# Side-chain swaps in an antibody Fv against YgiN

A glutamate at the start of a helix, facing both an arginine and another glutamate on the antibody, marked this site on the bacterial quinol monooxygenase YgiN. Binding effects and structures described here were predicted by a model and are not experimental results.

Target: MIKLGLLITLEAKPDKEAALEFFLKSALPLAQNEPDTVTWYAFKINSNTFGIFDTFNSEQGRQAHLSGPVAQALIARANELLTKPPLIQNIDIPAYK

Starting Fv: VH: QVQLVQSGAEVKKPGASVKVSCKASGYNILFSNMHWVRQAPGQGLEWMGRIVVLTNEIKYAPRLQDRVTMTRDTSTSTVYMELSSLRSEDTAVYYCARLTHDGGTSSMYWGQGTTVTVSS VL: DVVMTQSPLSLPVTLGQPASISCKSSQSVDDDNGKRYLNWFQQRPGQSPRRLIYEASKRDSGVPDRFSGSGSGTDFTLKISRVEAEDVGVYYCMQYKVEPNTFGQGTRLEIK

The predicted pose of the binder on its target:
């Protein structure tokens, strides 16, 4: 049962928008190999603003994701790609389909 | 090689505070779920709380939440636990423990422990 | 809080013989998908705890295969197939489904 999520907001540096989008696409295999990450979406809001929405059955799954390979890959590239650190928000999921 | 090195033993009077440090080496501290666990002499283990270092999100054990504070200093690869308004029953060995995840595999590493003695 | 109850609290064992430790929780520590949020720890005399088992049955790195975990829901067991002298210490179960995480009271294993 999905209970929890993360909403992650990413602001690309000028001239890094395509690189950030490519990075997000390339992270999919890492997310697919995280057994506690139930759903994972990378999305684009506008030309320089992207995000990740992902969901978990438990607090332990969310914690595993935040110490796992997707988080490590994102942080390794953050200074290169982003104007500021990722905004990471814990969310509760009261309803899902 | 992952290592967690804690600060040295402390002797405190009732009503004082203690701040125990836990320094990580051999791994990026950001990708740690750091737990604090204590053990009174001759007794079992008590979970005190944890910090998700990447986000600074903290959960305290409800029995301790009014007296415990956990903090991080990522520039020195260190997390801290501070316990205030000390009582004799807070005499214990205090452990930090690091939970990490890599490729779906979980690993756990423990500090050496810090003895805190609270006596009049 | 989820109460974790271990039995026995004291376990004298002859070298080379099996040992078994029970852990019962006051509520299920499984999720809806059957994932089991149960750790086993070993604490040798004078040492920090060491995790042996996570997810009820998965051995941690470097843990000998004579240690095995089983169970689900509210009833869990740690087994040592053949006790060795280095196995002396206190064993704790811990649930980590909900916070606060909670430990059993411990089982002291001794060689008789």
């Amino acid at each position: 049962m999905i209970k929890l999520g993360l909403l992650i907001t990413l602001e690309a540096k000028p001239d890094k928008e395509a690189a950030l989008e490519f990075f997000l696409k390339s992270a999919l295999p890492l997310a697919q190999n995280e057994p506690d990450t139930v759903t994972w979406y990378a999305f684009k809001i506008n030309s320089n603003t992207f995000g990740i929405f992902d969901t978990f059955n438990s607090e332990q799954g969310r914690q595993a994701h935040l110490s796992g390979p997707v988080a490590q890959a994102l942080i390794a590239r953050a200074n290169e790609l982003l104007t500021k650190p990722p905004l990471i928000q814990n969310i509760d999921i009261p309803a899902y389909k | 090689q992952v290592q967690l090195v804690q600060s040295g033993a402390e002797v405190k009077k009732p009503g004082a505070s203690v701040k125990v440090s836990c320094k990580a080496s051999g791994y990026n501290i950001l990708f740690s779920n750091m737990h604090w666990v204590r053990q009174a002499p001759g007794q079992g283990l008590e979970w005190m709380g944890r910090i998700v270092v990447l986000t600074n999100e903290i959960k305290y054990a409800p029995r301790l939440q009014d007296r415990v504070t956990m903090t991080r200093d990522t520039s020195t690869s260190t997390v801290y636990m501070e316990l205030s308004s000390l009582r004799s029953e807070d005499t214990a060995v205090y452990y930090c423990a690091r939970l990490t995840h890599d490729g779906g595999t979980s690993s756990m590493y423990w500090g050496q422990g810090t003895t805190v003695t609270v006596s009049s | 809080d989820v109460v974790m109850t271990q039995s026995p609290l004291s376990l004298p064992v002859t070298l080379g013989q099996p040992a078994s430790i029970s852990c019962k929780s006051s509520q299920s520590v499984d999720d809806d998908n059957g994932k089991r949020y149960l750790n086993w720890f070993q604490q040798r005399p004078g040492q920090s705890p060491r995790r042996l088992i996570y997810e009820a049955s998965k051995r941690d790195s470097g843990v000998p295969d004579r240690f095995s975990g089983s169970g689900s829901g509210t009833d869990f067991t740690l087994k040592i197939s053949r006790v060795e002298a280095e196995d002396v210490g206190v064993y704790y179960c811990m649930q980590y489904k909900v916070e606060p995480n909670t430990f059993g009271q411990g089982t002291r294993l001794e060689i008789k």

Numbering ran sequentially along each chain, without an antibody numbering scheme. The glutamate, target Glu59, lay in a polar region with Gln60 and Gln63, while target Leu66, Ile75 and Ile88 formed a hydrophobic patch. Each trial was compared with the parent, the best design so far.

## Trial 1: heavy p.Leu54Ile

Heavy p.Leu54Ile left predicted affinity about the same. Like leucine, isoleucine at this CDR-H2 position rested against target Leu66, Ile75 and Ile88, suggesting that an equally sized aliphatic group could serve despite different branching. The parent kept leucine.

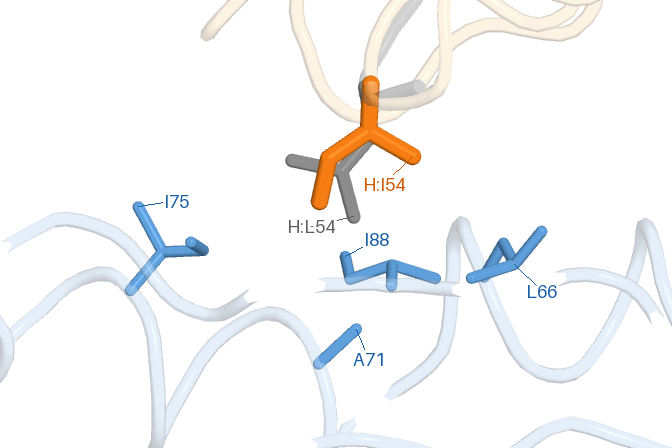
Heavy p.Leu54Ile is shown with the old side chain gray, the new one orange, and target Leu66, Ala71, Ile75 and Ile88 blue. Here and below, any dashes link polar atoms that lie close in one sampled model; the text counts only contacts that most of the models share.

## Trial 2: heavy p.Phe31Gly

With heavy p.Phe31Gly, the Fv was predicted to bind more weakly. The CDR-H1 ring had covered target Ser67, Ala71, Gln72 and Ile75. Losing that surface may have been the cost, but the variant could not be placed reliably. The swap was dropped.

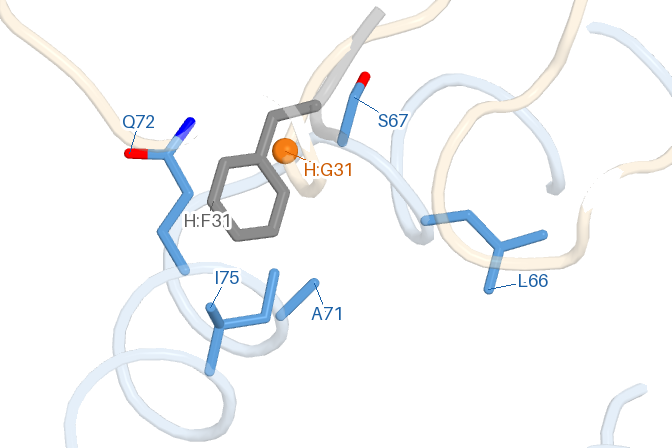
Heavy p.Phe31Gly is shown beside target Ser67, Ala71, Gln72 and Ile75.

## Trial 3: heavy p.Tyr27Gln and p.Arg50Thr

Together, heavy p.Tyr27Gln and p.Arg50Thr made predicted affinity far lower. Heavy Tyr27 had made no consistent contact, whereas heavy Arg50 in CDR-H2 had formed a salt bridge with target Glu59. Losing that charge pair was a plausible cause, though the swaps were not separated and the new pose was uncertain. Neither was kept.

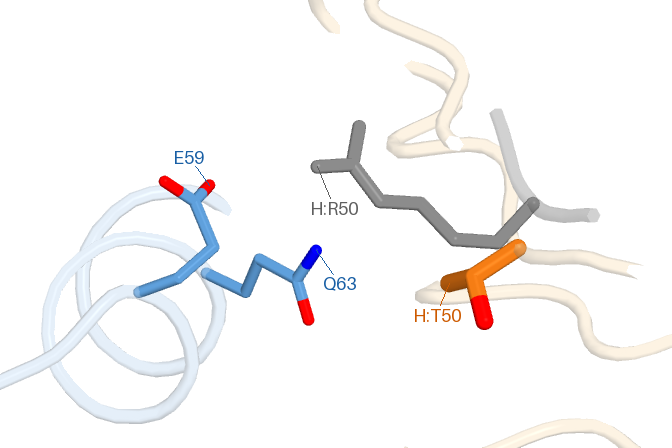
Heavy p.Arg50Thr appears with target Glu59 and Gln63.

## Trial 4: heavy p.His101Met

The predicted effect of heavy p.His101Met was roughly neutral. In CDR-H3, histidine had leaned on target Ala64, while methionine met target Gln60 instead, perhaps an even trade. The parent stood.

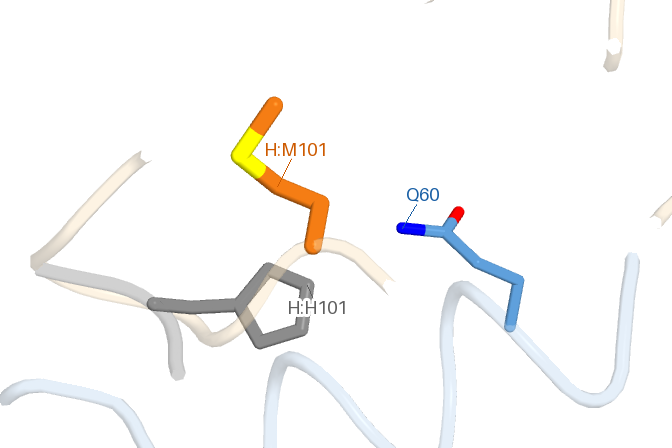
Heavy p.His101Met is shown near target Gln60, with the old binder superimposed on the new pose.

## Trial 5: heavy p.Leu54Val

Heavy p.Leu54Val made the Fv far less likely to bind, by the model, and was discarded. No dependable pose emerged. One carbon smaller than leucine or isoleucine, valine may have been too short to span target Leu66, Ile75 and Ile88.

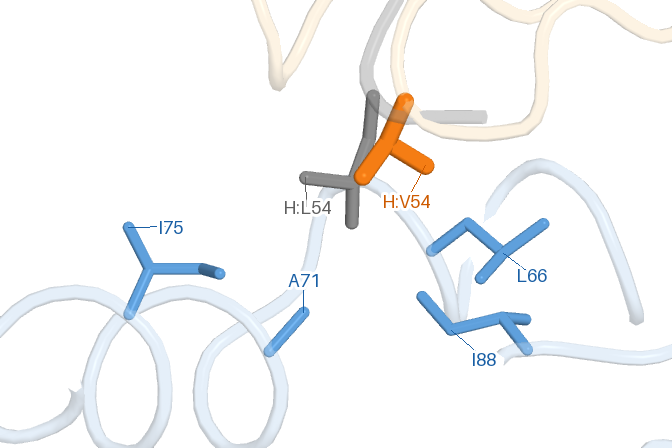
Heavy p.Leu54Val appears with target Leu66, Ala71, Ile75 and Ile88.

## Trial 6: heavy p.Asn33Val and p.Glu57Thr

The Fv carrying heavy p.Asn33Val and p.Glu57Thr was predicted to bind more tightly. Valine in CDR-H1 preserved asparagine's packing against target Gln63. Threonine in CDR-H2 only grazed target Asn90, but it removed a negative charge near target Glu59. Relief of repulsion was a reasonable explanation, although neither swap was tested alone. Both entered the new parent.

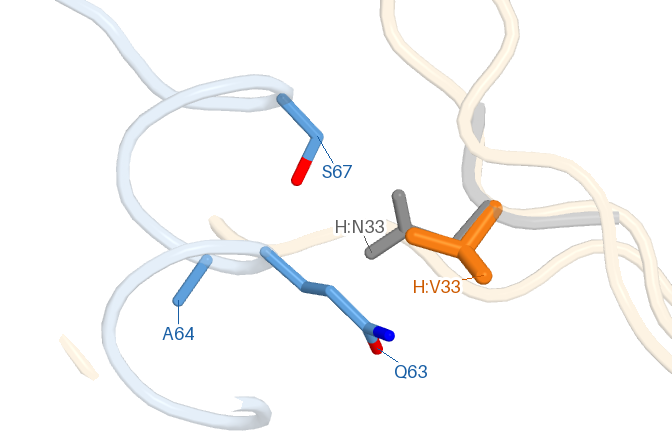
Heavy p.Asn33Val is shown with target Gln63, Ala64 and Ser67.

## Trial 7: heavy p.Leu54Phe

Predicted affinity was lower with heavy p.Leu54Phe. The ring retained leucine's contacts and also reached target Ala71, but the parent's hydrogen bond from heavy Tyr27 to target Gln72 disappeared. Extra bulk may have shifted the neighboring loop. Leucine stayed.

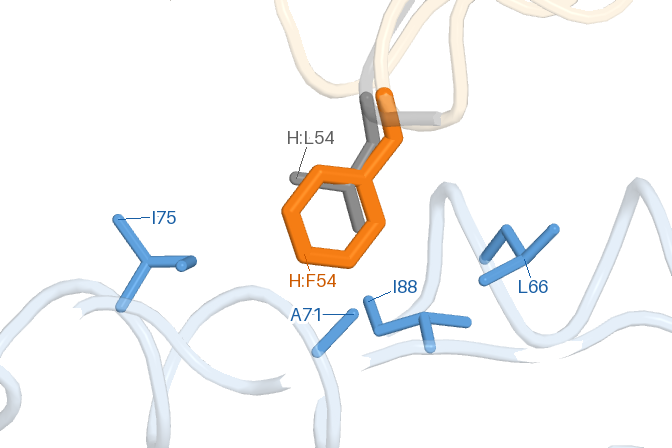
Heavy p.Leu54Phe is drawn beside target Leu66, Ala71, Ile75 and Ile88.

## Trial 8: heavy p.Ser32His and p.Val33His

Combining heavy p.Ser32His and p.Val33His had a strongly negative predicted effect. Serine had brushed target Ser67, and valine had sat against target Gln63. Two imidazole rings may have crowded CDR-H1 against the helix, but the pose was unreliable and neither swap could be singled out. Both were dropped.

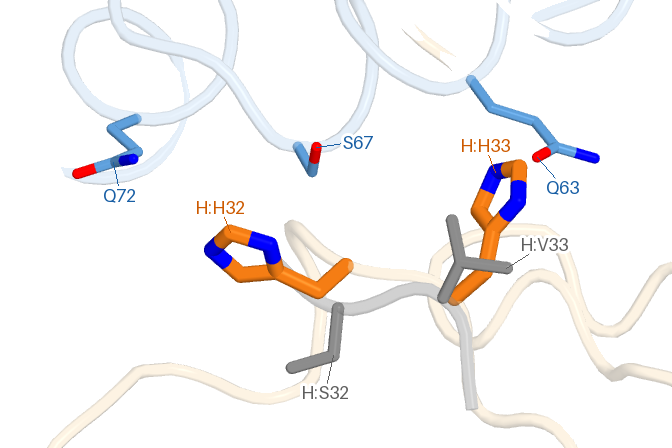
Heavy p.Ser32His and p.Val33His are overlaid on the parent's pose near target Gln63, Ser67 and Gln72.

## Trial 9: heavy p.Gly104Lys

With heavy p.Gly104Lys, the Fv was predicted to bind about as tightly as before. Glycine in CDR-H3 had skimmed target Pro35, and lysine made only glancing contact with target Asn33 and Pro35, consistent with a position on the rim. The parent was unchanged.

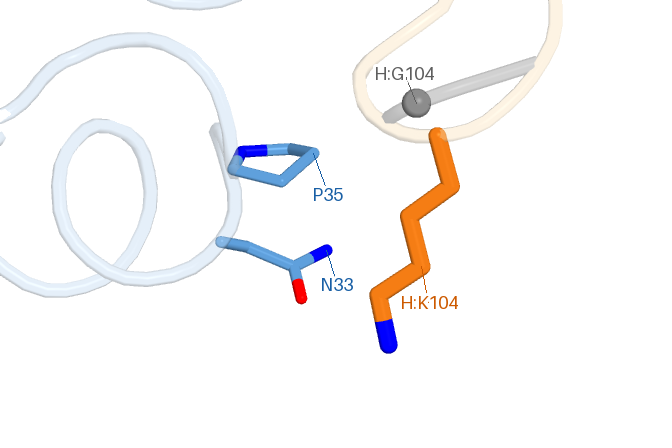
Heavy p.Gly104Lys appears near target Asn33 and Pro35.

## Trial 10: heavy p.His101Tyr

Heavy p.His101Tyr made little difference to predicted affinity. Tyrosine kept the contact with target Ala64 and added target Gln63, but gave up histidine's hydrogen bond to target Ser67. Gain and loss may have cancelled, and histidine remained.

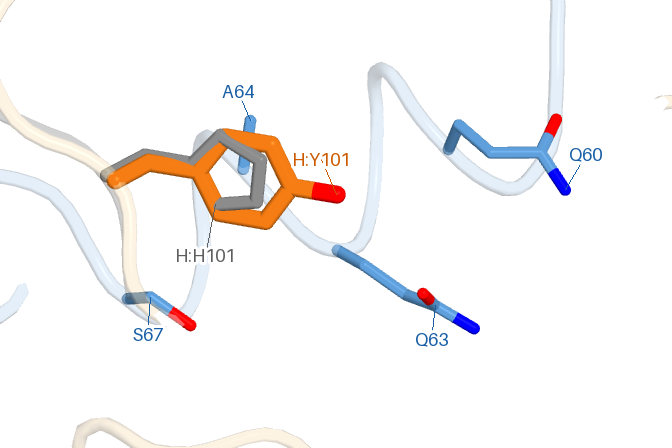
Heavy p.His101Tyr is shown with target Gln60, Gln63, Ala64 and Ser67.

## Trial 11: heavy p.Leu54Trp

The heavy p.Leu54Trp variant was predicted to bind far more weakly and was set aside. Its contacts could not be assigned with confidence, but the indole was probably too large for leucine's place against target Leu66, Ile75 and Ile88.

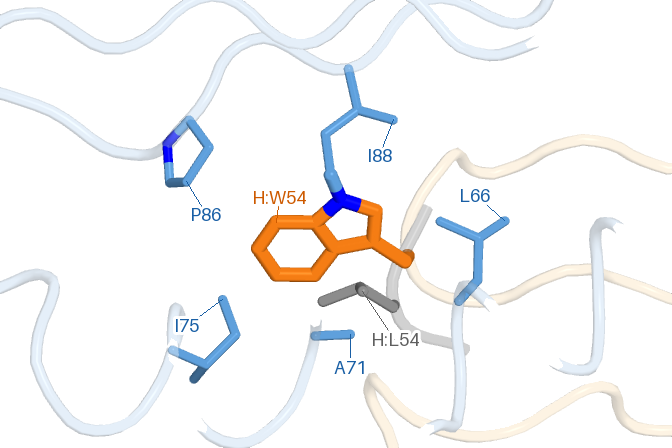
Heavy p.Leu54Trp appears with target Leu66, Ala71, Ile75, Pro86 and Ile88.

## Trial 12: heavy p.Val52Leu

After heavy p.Val52Leu, the Fv was less likely to bind, by the model. Valine in CDR-H2 had touched target Gln63 and Leu66, whereas leucine reached only Gln63 despite its greater length. Valine's compact, beta-branched shape seemed the better fit, and it stayed.

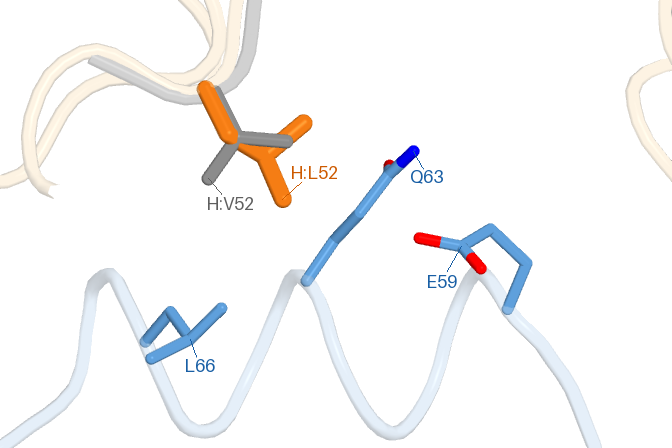
Heavy p.Val52Leu is drawn with target Glu59, Gln63 and Leu66.

## Trial 13: heavy p.Phe31Tyr and light p.Lys97Pro

Pairing heavy p.Phe31Tyr with light p.Lys97Pro lowered predicted affinity sharply, and no trustworthy pose resulted. Tyrosine added a hydroxyl to a ring that had lain against target Ala71 and Ile75, among others. Lysine had scarcely met target Gln60, but proline could have distorted CDR-L3. Either or both might have been responsible, and neither was kept.

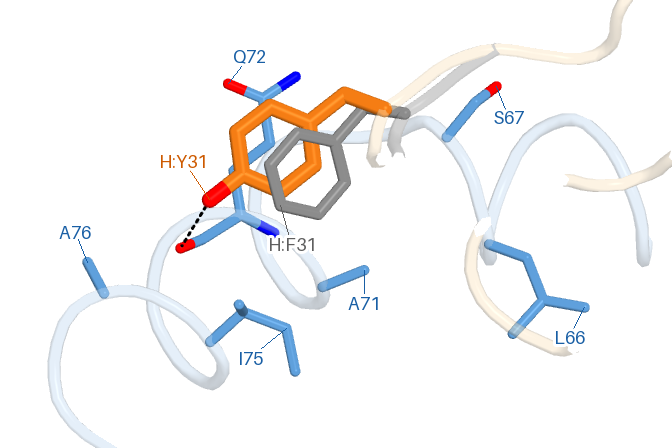
Heavy p.Phe31Tyr is shown beside target Ser67, Ala71, Gln72 and Ile75.

## Trial 14: heavy p.Val33Gly

For heavy p.Val33Gly, the predicted effect was strongly negative. Packing against target Gln63 vanished, as did the hydrogen bond from heavy Tyr27 to target Gln72, although heavy His101 gained one to target Gln60. Glycine may have left a gap or loosened CDR-H1. The parent retained valine.

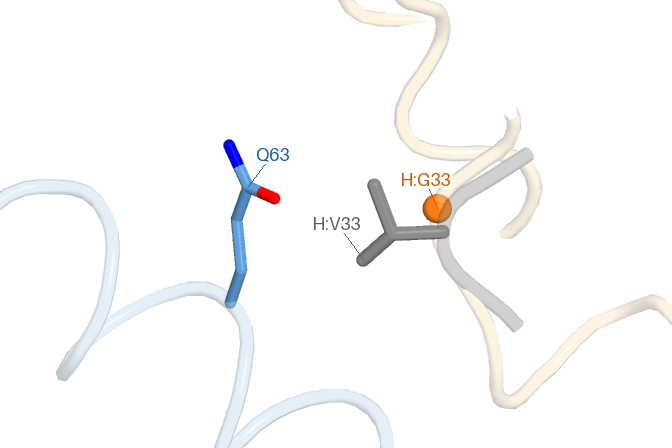
Heavy p.Val33Gly appears beside target Gln63.

## Trial 15: heavy p.Phe31Gly

Made in the parent carrying heavy Val33 and Thr57, heavy p.Phe31Gly gave higher predicted affinity and was kept. Glycine only brushed the helix that the ring had covered, and contacts shifted elsewhere. Heavy Leu30 settled against target Ile75, heavy His101 formed a backbone-to-backbone hydrogen bond with target Ser67, and light Lys97 gained a backbone hydrogen bond to target Gln60.

In exchange, heavy Val33 no longer rested on target Gln63, and hydrogen bonds from heavy Tyr27 to target Gln72 and light Tyr37 to target Ser58 were lost. The same swap had been unfavorable in trial 2, so the two intervening substitutions may have allowed the Fv to reseat without the ring.

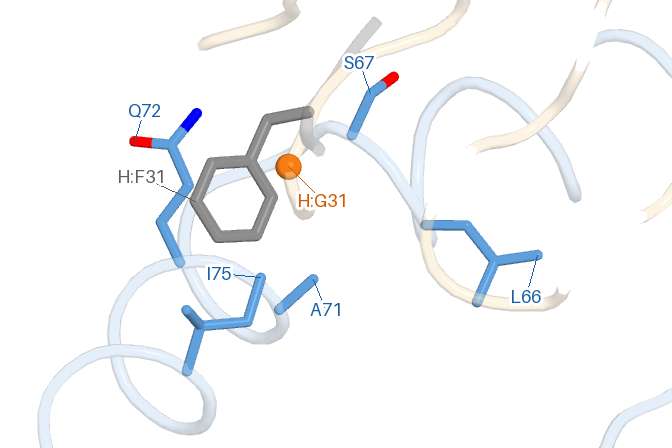
Heavy p.Phe31Gly is drawn with target Leu66, Ser67, Ala71, Gln72 and Ile75.

## Heavy p.Phe31Gly, p.Asn33Val and p.Glu57Thr together

The best design carried these three swaps. It was predicted to bind far more tightly than the starting Fv, with moderate confidence in its modelled interface.

Final Fv: VH: QVQLVQSGAEVKKPGASVKVSCKASGYNILGSVMHWVRQAPGQGLEWMGRIVVLTNTIKYAPRLQDRVTMTRDTSTSTVYMELSSLRSEDTAVYYCARLTHDGGTSSMYWGQGTTVTVSS VL: DVVMTQSPLSLPVTLGQPASISCKSSQSVDDDNGKRYLNWFQQRPGQSPRRLIYEASKRDSGVPDRFSGSGSGTDFTLKISRVEAEDVGVYYCMQYKVEPNTFGQGTRLEIK

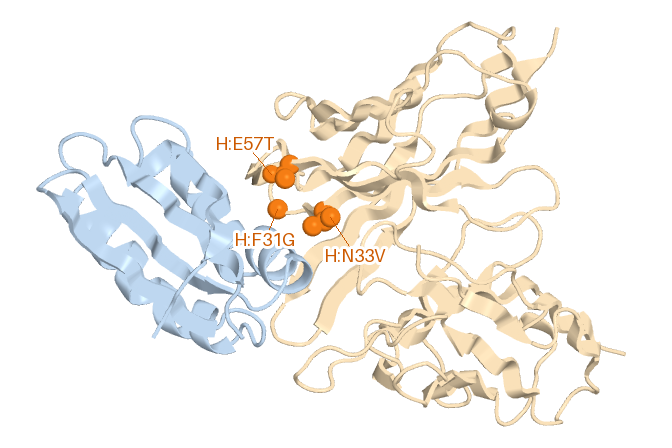
The final complex shows the target in pale blue, the binder in pale orange and the swapped positions as orange spheres.

## What the predictions favored

At the hydrophobic patch, the predictions favored closely sized side chains: valine at heavy 52 and leucine or isoleucine at heavy 54, accompanied by heavy Leu30 and Thr55. Near target Glu59, they favored positive heavy Arg50 and neutral threonine at heavy 57 with valine at heavy 33, although the charge preferences were inferred from paired swaps. Heavy 101 and 104 tolerated the replacements tried.

The light chain supplied a salt bridge from Lys35 to target Asp36, contacts from Tyr37, Tyr96 and Lys97 to target Gln60, and a hydrogen bond from Glu99 to target Gln63. None was tested in isolation.

The predictions argued against valine or aromatic rings at heavy 54, leucine at heavy 52, glycine at heavy 33, paired histidines at heavy 32 and 33, and heavy Tyr31 combined with light Pro97. They favored glycine at heavy 31 only once heavy Val33 and Thr57 were in place.